Biochemist: The target is a bacterial Rap1a immunity protein domain-containing protein, possibly just one domain of it: MKQWIVRLVTAGSLLLPVTAMPLTQEDFLVKTTRDLLNLCSAAADDPMQKEATQMCHGYLIGAVHYHEAAVSLGRKRLVCFPNPAPSRNEAVAEYVQWAKARPQHMNELPVETEFRFLMEKWPCK

The binder is a nanobody, starting from this sequence: DVQLQESGGGLVQAGGSLRLSCAASGSLDDMLVVGWWRQAPGKEREFVARIFVGFLIRLADSVKGRFTISIDSAENTLALQMNRLKPEDTAVYYCFAEDKGHYWGQGTQVTVSS

Here is the predicted structure of the unmutated complex.
């Protein structure tokens, strides 16, 4: 049960616009695309920013490595990366912007939205 | 341009089982997503189960442990095995497929009597 986790929601009605939500322990469970995007988009001054960024990159890299391993064992290739390989930092940033523009996918597993993005950007034709 | 046709719905007592099937005019193994959604009277259509890229399965929390989704590649059909049915499972069940477009079947009624 996750009833003990407290989230802060800030709304500015008279003075300031609504500010970004701080990172929570639940974000680090990485259950949904929303969780991963919160990690990837952590504010530079968030005390967990370094951990969030490392988890974000580690998750995305791990999923690609698993795909490559599965292909080497005979599974269908889903993504055809260019040679030379794309910049990781640029690809991650592009994934984040792509996923933020698609709220209908926020409850999907992050590996699903990662591969929706990768298959759209680098299709195997 | 993919045509989907559901079958296997009907009336069943609570605790019973039904197997839904969905025939497709295009290859289900080549779809980005195939799955089942349902709509109860007066409610919005809700997610039930899906297969992403032919193998990654997700089930709604309300059906985990009771429902199983699978593709029969030889017959090109998508199946939903529904066990331990509850009155709350009463709905029209829709077969769904996604590639560049979204495709829906016409729906099949499942009614679970208490």
């Amino acid at each position: 049960m996750k009833q003990w986790i407290v989230r802060l929601v800030t709304a500015g009605s008279l003075l300031l616009p609504v500010t970004a939500m701080p990172l929570t322990q639940e974000d680090f469970l990485v259950k949904t695309t929303r969780d991963l995007l919160n990690l990837c988009s952590a504010a530079a001054d968030d005390p967990m920013q370094k951990e969030a960024t490392q988890m974000c990159h580690g998750y995305l890299i791990g999923a690609v490595h698993y795909h490559e391993a599965a292909v080497s064992l005979g599974r269908k290739r889903l993504v055809c990366f260019p040679n030379p390989a794309p910049s990781r930092n640029e690809a991650v940033a592009e994934y984040v912007q792509w996923a933020k523009a698609r709220p209908q996918h926020m409850n999907e597993l992050p590996v699903e939205t990662e591969f929706r993005f990768l298959m759209e950007k680098w299709p195997c034709k | 341009d993919v045509q989907l046709q559901e079958s296997g719905g009907g009336l069943v007592q609570a605790g019973g089982s039904l197997r839904l099937s969905c025939a497709a005019s295009g290859s289900l193994d080549d779809m980005l997503v195939v799955g089942w959604w349902r709509q109860a009277p007066g409610k919005e259509r809700e997610f039930v189960a899906r297969i992403f890229v032919g193998f990654l399965i997700r089930l709604a929390d309300s059906v985990k442990g009771r429902f199983t989704i699978s593709i029969d590649s030889a017959e090109n059909t998508l199946a939903l095995q529904m066990n331990r049915l509850k009155p709350e499972d009463t709905a029209v069940y829709y077969c769904f497929a996604e590639d560049k477009g979204h495709y829906w079947g016409q729906g099949t009624q499942v009614t679970v009597s208490s």

Numbering each chain sequentially, how does it sit?

Structural biologist: All structures and effects here are computed, with no experimental confirmation. The nanobody's CDR2 lies against a target helix and neighbouring loops. Its F52 rests on target E112, F115 and R116, V53 on L78 and M119, and R58 on L109. In CDR1, L32 meets target R116 and M119. Binder D30, R50 and E98 form salt bridges with target K76, E112 and R116, respectively.

Biochemist: Take F52Y+F55Y in CDR2. F52 lies against the target helix, while F55 grazes target R75.

Structural biologist: The mutant underperforms the starting design in silico and has no reliable docking. An added hydroxyl may be costly to bury, but either change could be responsible.

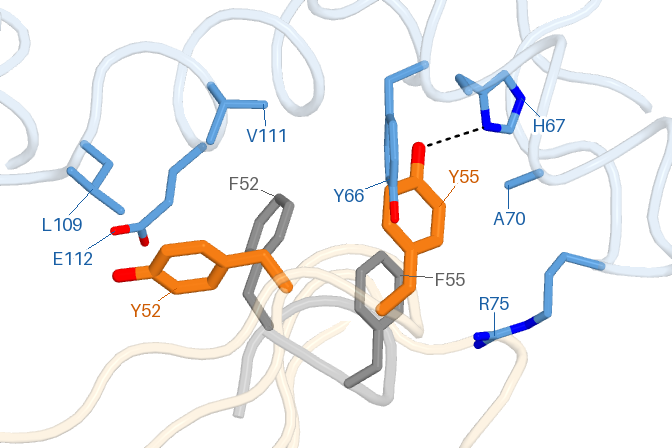
F52Y+F55Y near target R75 and E112, with old side chains gray, new ones orange and target residues blue. These views use one predicted model apiece and draw its polar contacts as dashes; the description keeps to bonds found in a majority of the models.

Biochemist: What about R50H+R58W? R50 pairs with target E112, and R58 touches L109 and hydrogen-bonds to the N107 backbone.

Structural biologist: Predicted affinity increases, making this the current lead. H50 both hydrogen-bonds to and rests against target E112, while W58 keeps the L109 contact. The N107 bond and binder D30's salt bridge disappear. Rings may fit here better than flexible arginines, though neither change is isolated.

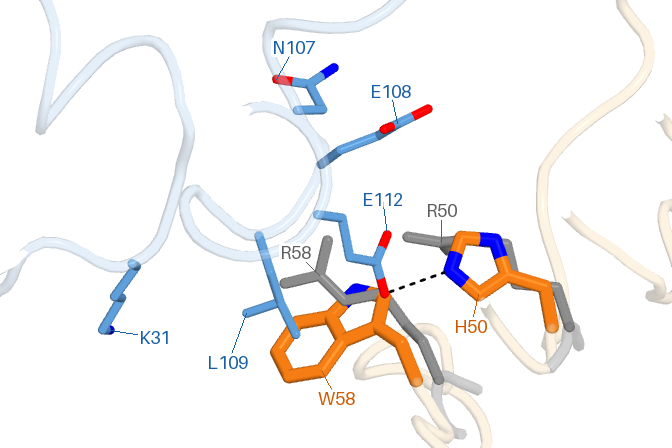
R50H+R58W beside target N107, L109 and E112.

Biochemist: And V33Y+E98Q? V33 in CDR1 brushes target R116, which E98 in CDR3 pairs with.

Structural biologist: Computed binding goes down sharply, and the placement becomes uncertain. Glutamine lacks the charge for the salt bridge, and tyrosine might crowd the site.

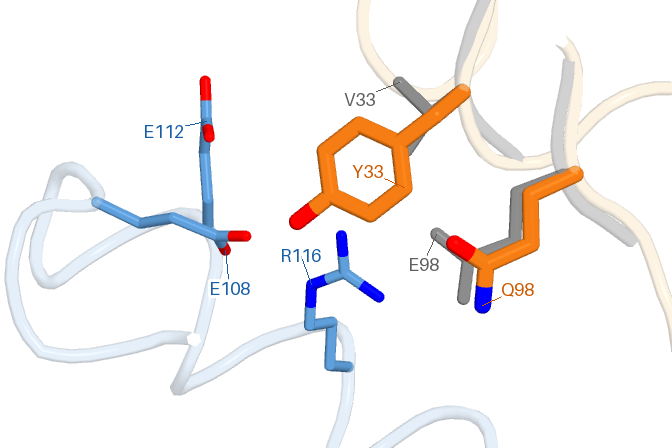
V33Y+E98Q laid onto the lead's pose, near target E112 and R116.

Biochemist: L32M alters a CDR1 leucine now resting on target M119.

Structural biologist: Predicted affinity is essentially unchanged, so L32 stays. Methionine only skims target R116 and M119, suggesting some tolerance at this position.

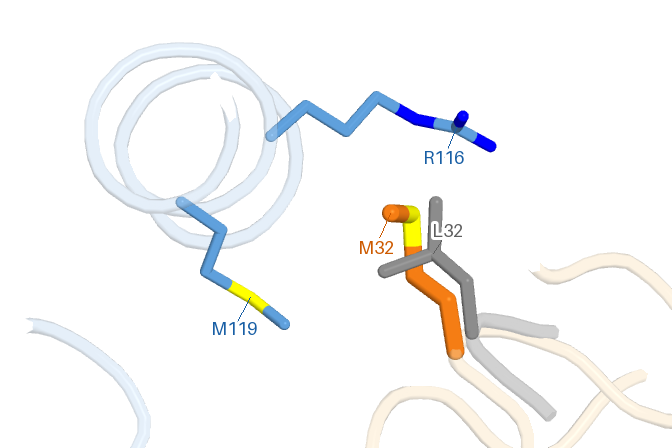
L32M beside target R116 and M119.

Biochemist: What does W58H do, given the tryptophan's contact with target L109?

Structural biologist: It outperforms by a wide margin in silico and becomes the current lead. H58 lies against both E108 and L109 of the target. A smaller, polar ring probably suits a loop that presents an acid beside a hydrophobic residue.

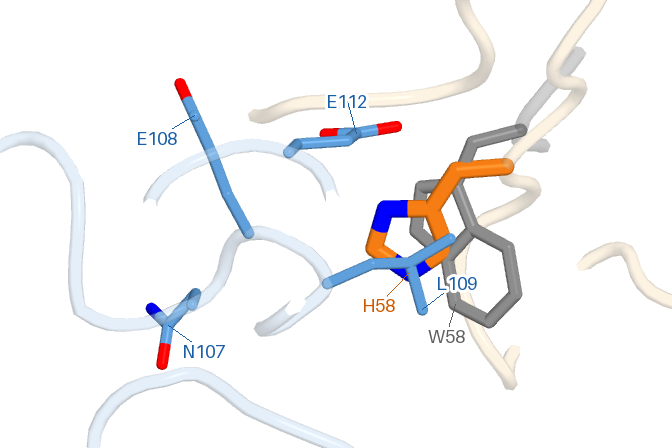
W58H beside target E108 and L109.

Biochemist: Consider L56I+I57V in CDR2. L56 lightly touches target V111 and E112, and I57 grazes L109.

Structural biologist: Computed binding goes up, and both changes join the current lead. I56 settles against target V111, while V57 remains marginal to L109. Isoleucine's branching may improve the hydrophobic fit, but the credit can't be divided.

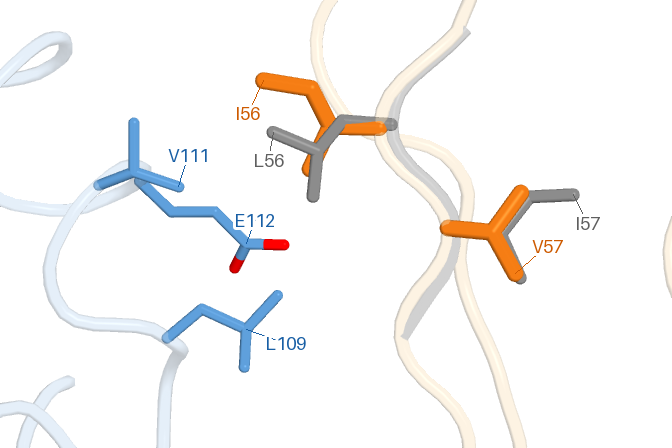
L56I+I57V near target L109, V111 and E112.

Biochemist: How about F52S+G54N? F52 covers target E112, F115 and R116, whereas G54 has no lasting contact.

Structural biologist: Predicted affinity decreases steeply, with no dependable binding position. Serine gives up the ring's broad surface, and replacing glycine could also strain the loop.

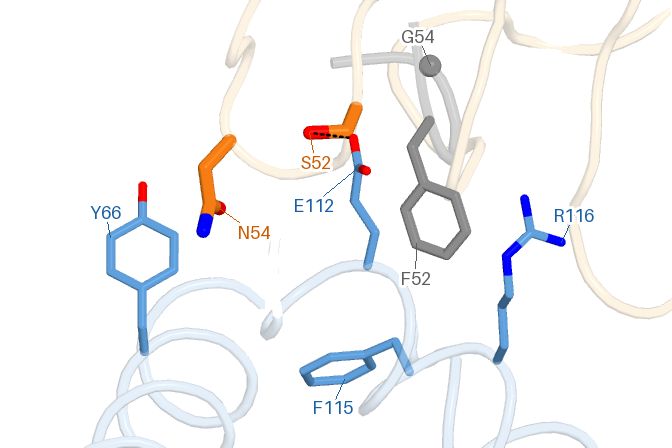
F52S+G54N near target E112, F115 and R116.

Biochemist: And F52K alone, replacing that ring on the target helix?

Structural biologist: Computed binding goes far down, and the nanobody finds no convincing placement. Although target E112 is acidic, lysine probably cannot replace a flat hydrophobic face against F115, and it brings positive charge near R116.

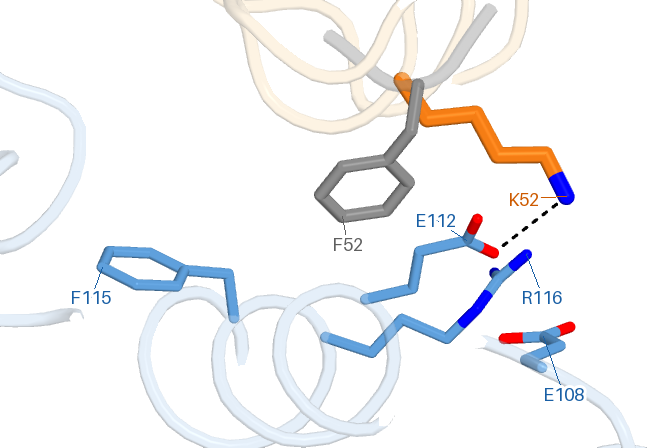
F52K near target E112, F115 and R116.

Biochemist: Next is V33Q+H50K. V33 skims target R116, and H50 hydrogen-bonds to E112.

Structural biologist: This mutant badly underperforms in silico. Q33 still only brushes target R116. K50 forms salt bridges with E108 and E112 but also approaches the positive R116. Repulsion may offset the new pairing, though Q33 could contribute to the loss.

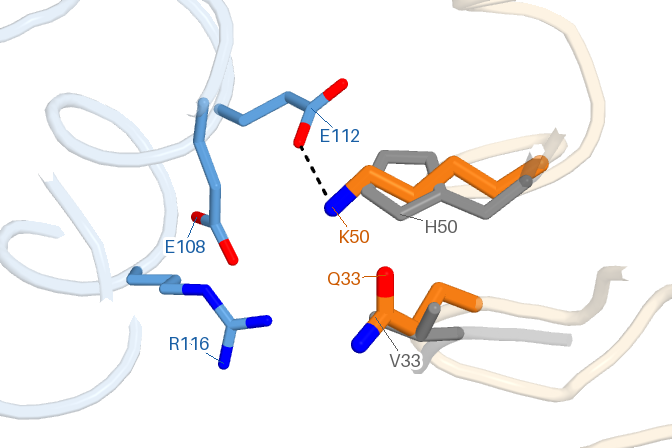
V33Q+H50K near target E108, E112 and R116.

Biochemist: E98W swaps the partner of target R116 for a large aromatic residue.

Structural biologist: Predicted affinity decreases greatly, and the docking is unresolved. Tryptophan can stack against arginine, but that apparently cannot substitute for the salt bridge here.

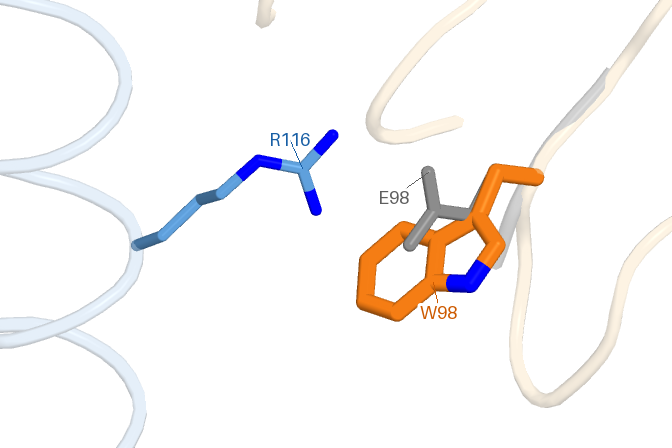
E98W laid onto the lead's pose, beside target R116.

Biochemist: What of H50N+F52D? Both original rings touch target E112, and F52 also reaches F115 and R116.

Structural biologist: Computed binding goes down heavily, leaving no trustworthy arrangement. Aspartate would put negative charge near target E112 while removing hydrophobic surface. Asparagine's own effect is unknown.

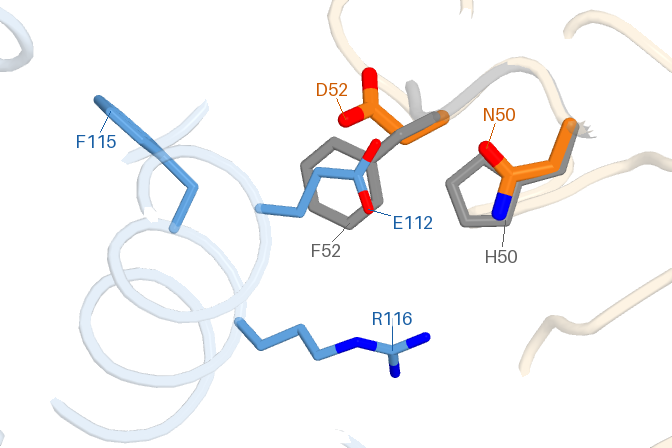
H50N+F52D laid onto the lead's pose, near target E112, F115 and R116.

Biochemist: E98L puts leucine where glutamate pairs with target R116.

Structural biologist: In silico it underperforms severely, without a settled orientation. Leucine is roughly glutamate's size, so the missing charge is the likelier problem.

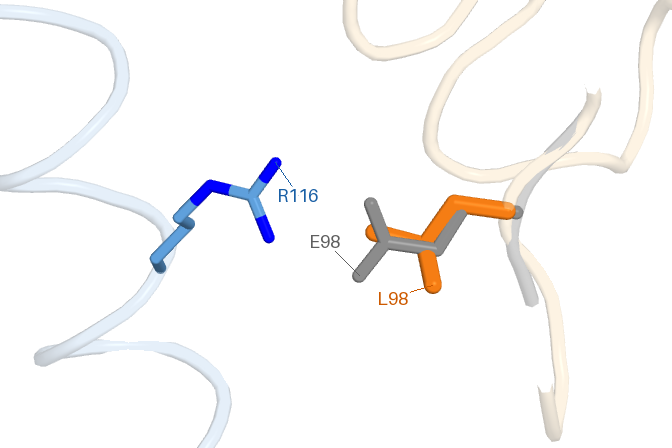
E98L laid onto the lead's pose, beside target R116.

Biochemist: Then V53I+I56L? V53 contacts target L78 and M119, and I56 contacts V111.

Structural biologist: There is a large decrease in predicted affinity. I53 keeps both partners, while L56 only grazes target L109, V111 and E112. That fits a preference for isoleucine at 56, although these contacts hardly explain so big a drop, and I53 may share responsibility.

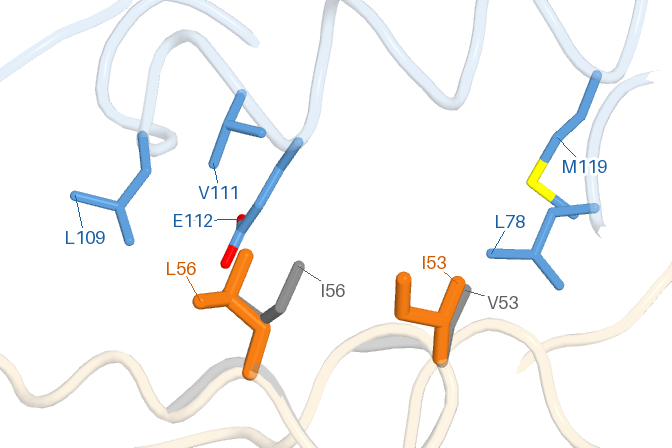
V53I+I56L near target L78, V111 and M119.

Biochemist: How does E98P fare, at the salt bridge to target R116?

Structural biologist: Computed binding goes down drastically, and the complex is poorly defined. Like the other replacements here, proline removes the acid, and it may also distort CDR3.

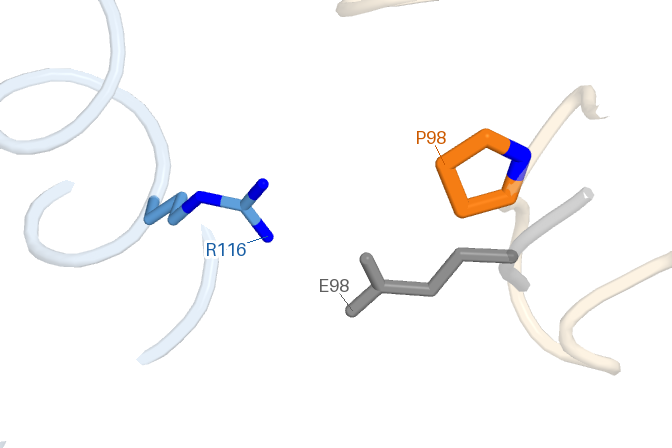
E98P near target R116.

Biochemist: Take F52I+H58W. F52 sits on the target helix, and H58 on target E108 and L109.

Structural biologist: The mutant underperforms substantially in silico, with no credible docking. Tryptophan was already predicted to be much weaker than histidine at 58. It did dock alongside F52, however, so isoleucine probably fails to replace the ring.

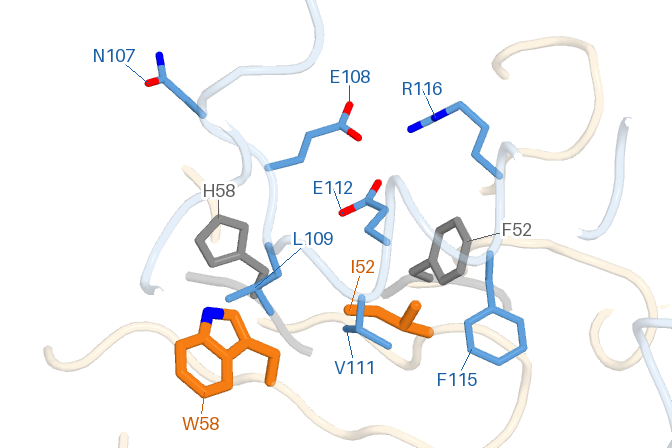
F52I+H58W near target E108, L109, E112 and F115.

Biochemist: What about H50K+F55S? H50 bonds to target E112, and F55 now leans on target R75.

Structural biologist: Predicted affinity decreases. K50 rests against target E112 and bridges to it and E108, again close to R116, while S55 scarcely reaches R75. Charge repulsion and the lost aromatic contact with arginine could each matter.

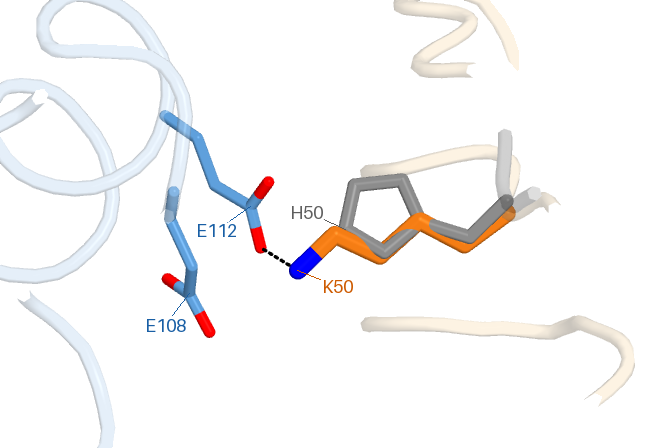
H50K beside target E108 and E112.

Biochemist: And V53A+F55I? V53 touches target L78 and M119, and F55 touches R75.

Structural biologist: Computed binding goes down. A53 keeps target L78 but loses M119, and I55 has no consistent partner. Both changes probably leave too little surface against the target.

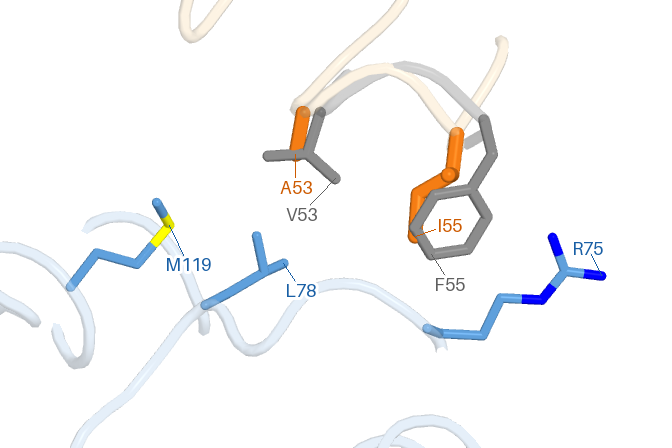
V53A+F55I near target R75, L78 and M119.

Biochemist: Which design comes out best overall?

Structural biologist: The current lead, carrying R50H+L56I+I57V+R58H. It far outperforms the start in silico, with a confidently predicted interface: DVQLQESGGGLVQAGGSLRLSCAASGSLDDMLVVGWWRQAPGKEREFVAHIFVGFIVHLADSVKGRFTISIDSAENTLALQMNRLKPEDTAVYYCFAEDKGHYWGQGTQVTVSS

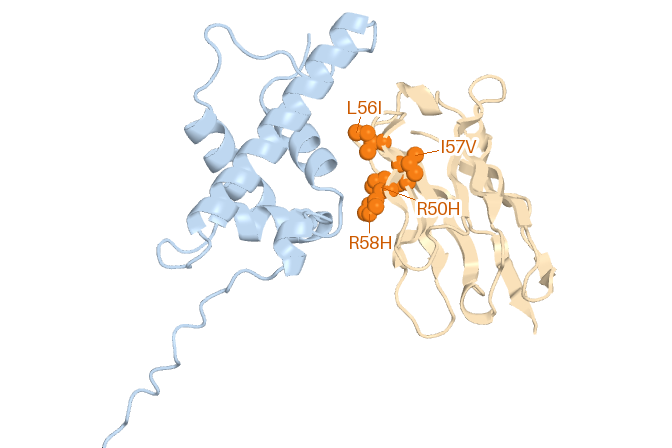
The final complex, with the target pale blue, the binder pale orange and side chains that differ from the start as orange spheres.

Biochemist: So what does this target want from a binder?

Structural biologist: The predictions favor two anchors on its helix: phenylalanine at binder position 52, against target E112, F115 and R116, and glutamate at 98, paired with R116. Every mutant altering either loses its reliable placement.

Around them, they favor histidine at 58, against target E108 and L109. With less certainty, because those changes come in pairs, they favor histidine at 50 for E112, valine at 53 for L78 and M119, phenylalanine at 55 for R75, and isoleucine at 56 for V111, alongside valine at 57. Position 32 accepts leucine or methionine.

They argue against removing the acid at 98, replacing the ring at 52, or putting bulky tryptophan at 58. Lysine at 50 also looks unpromising despite its salt bridges, since the target's acidic patch has a positive arginine right beside it.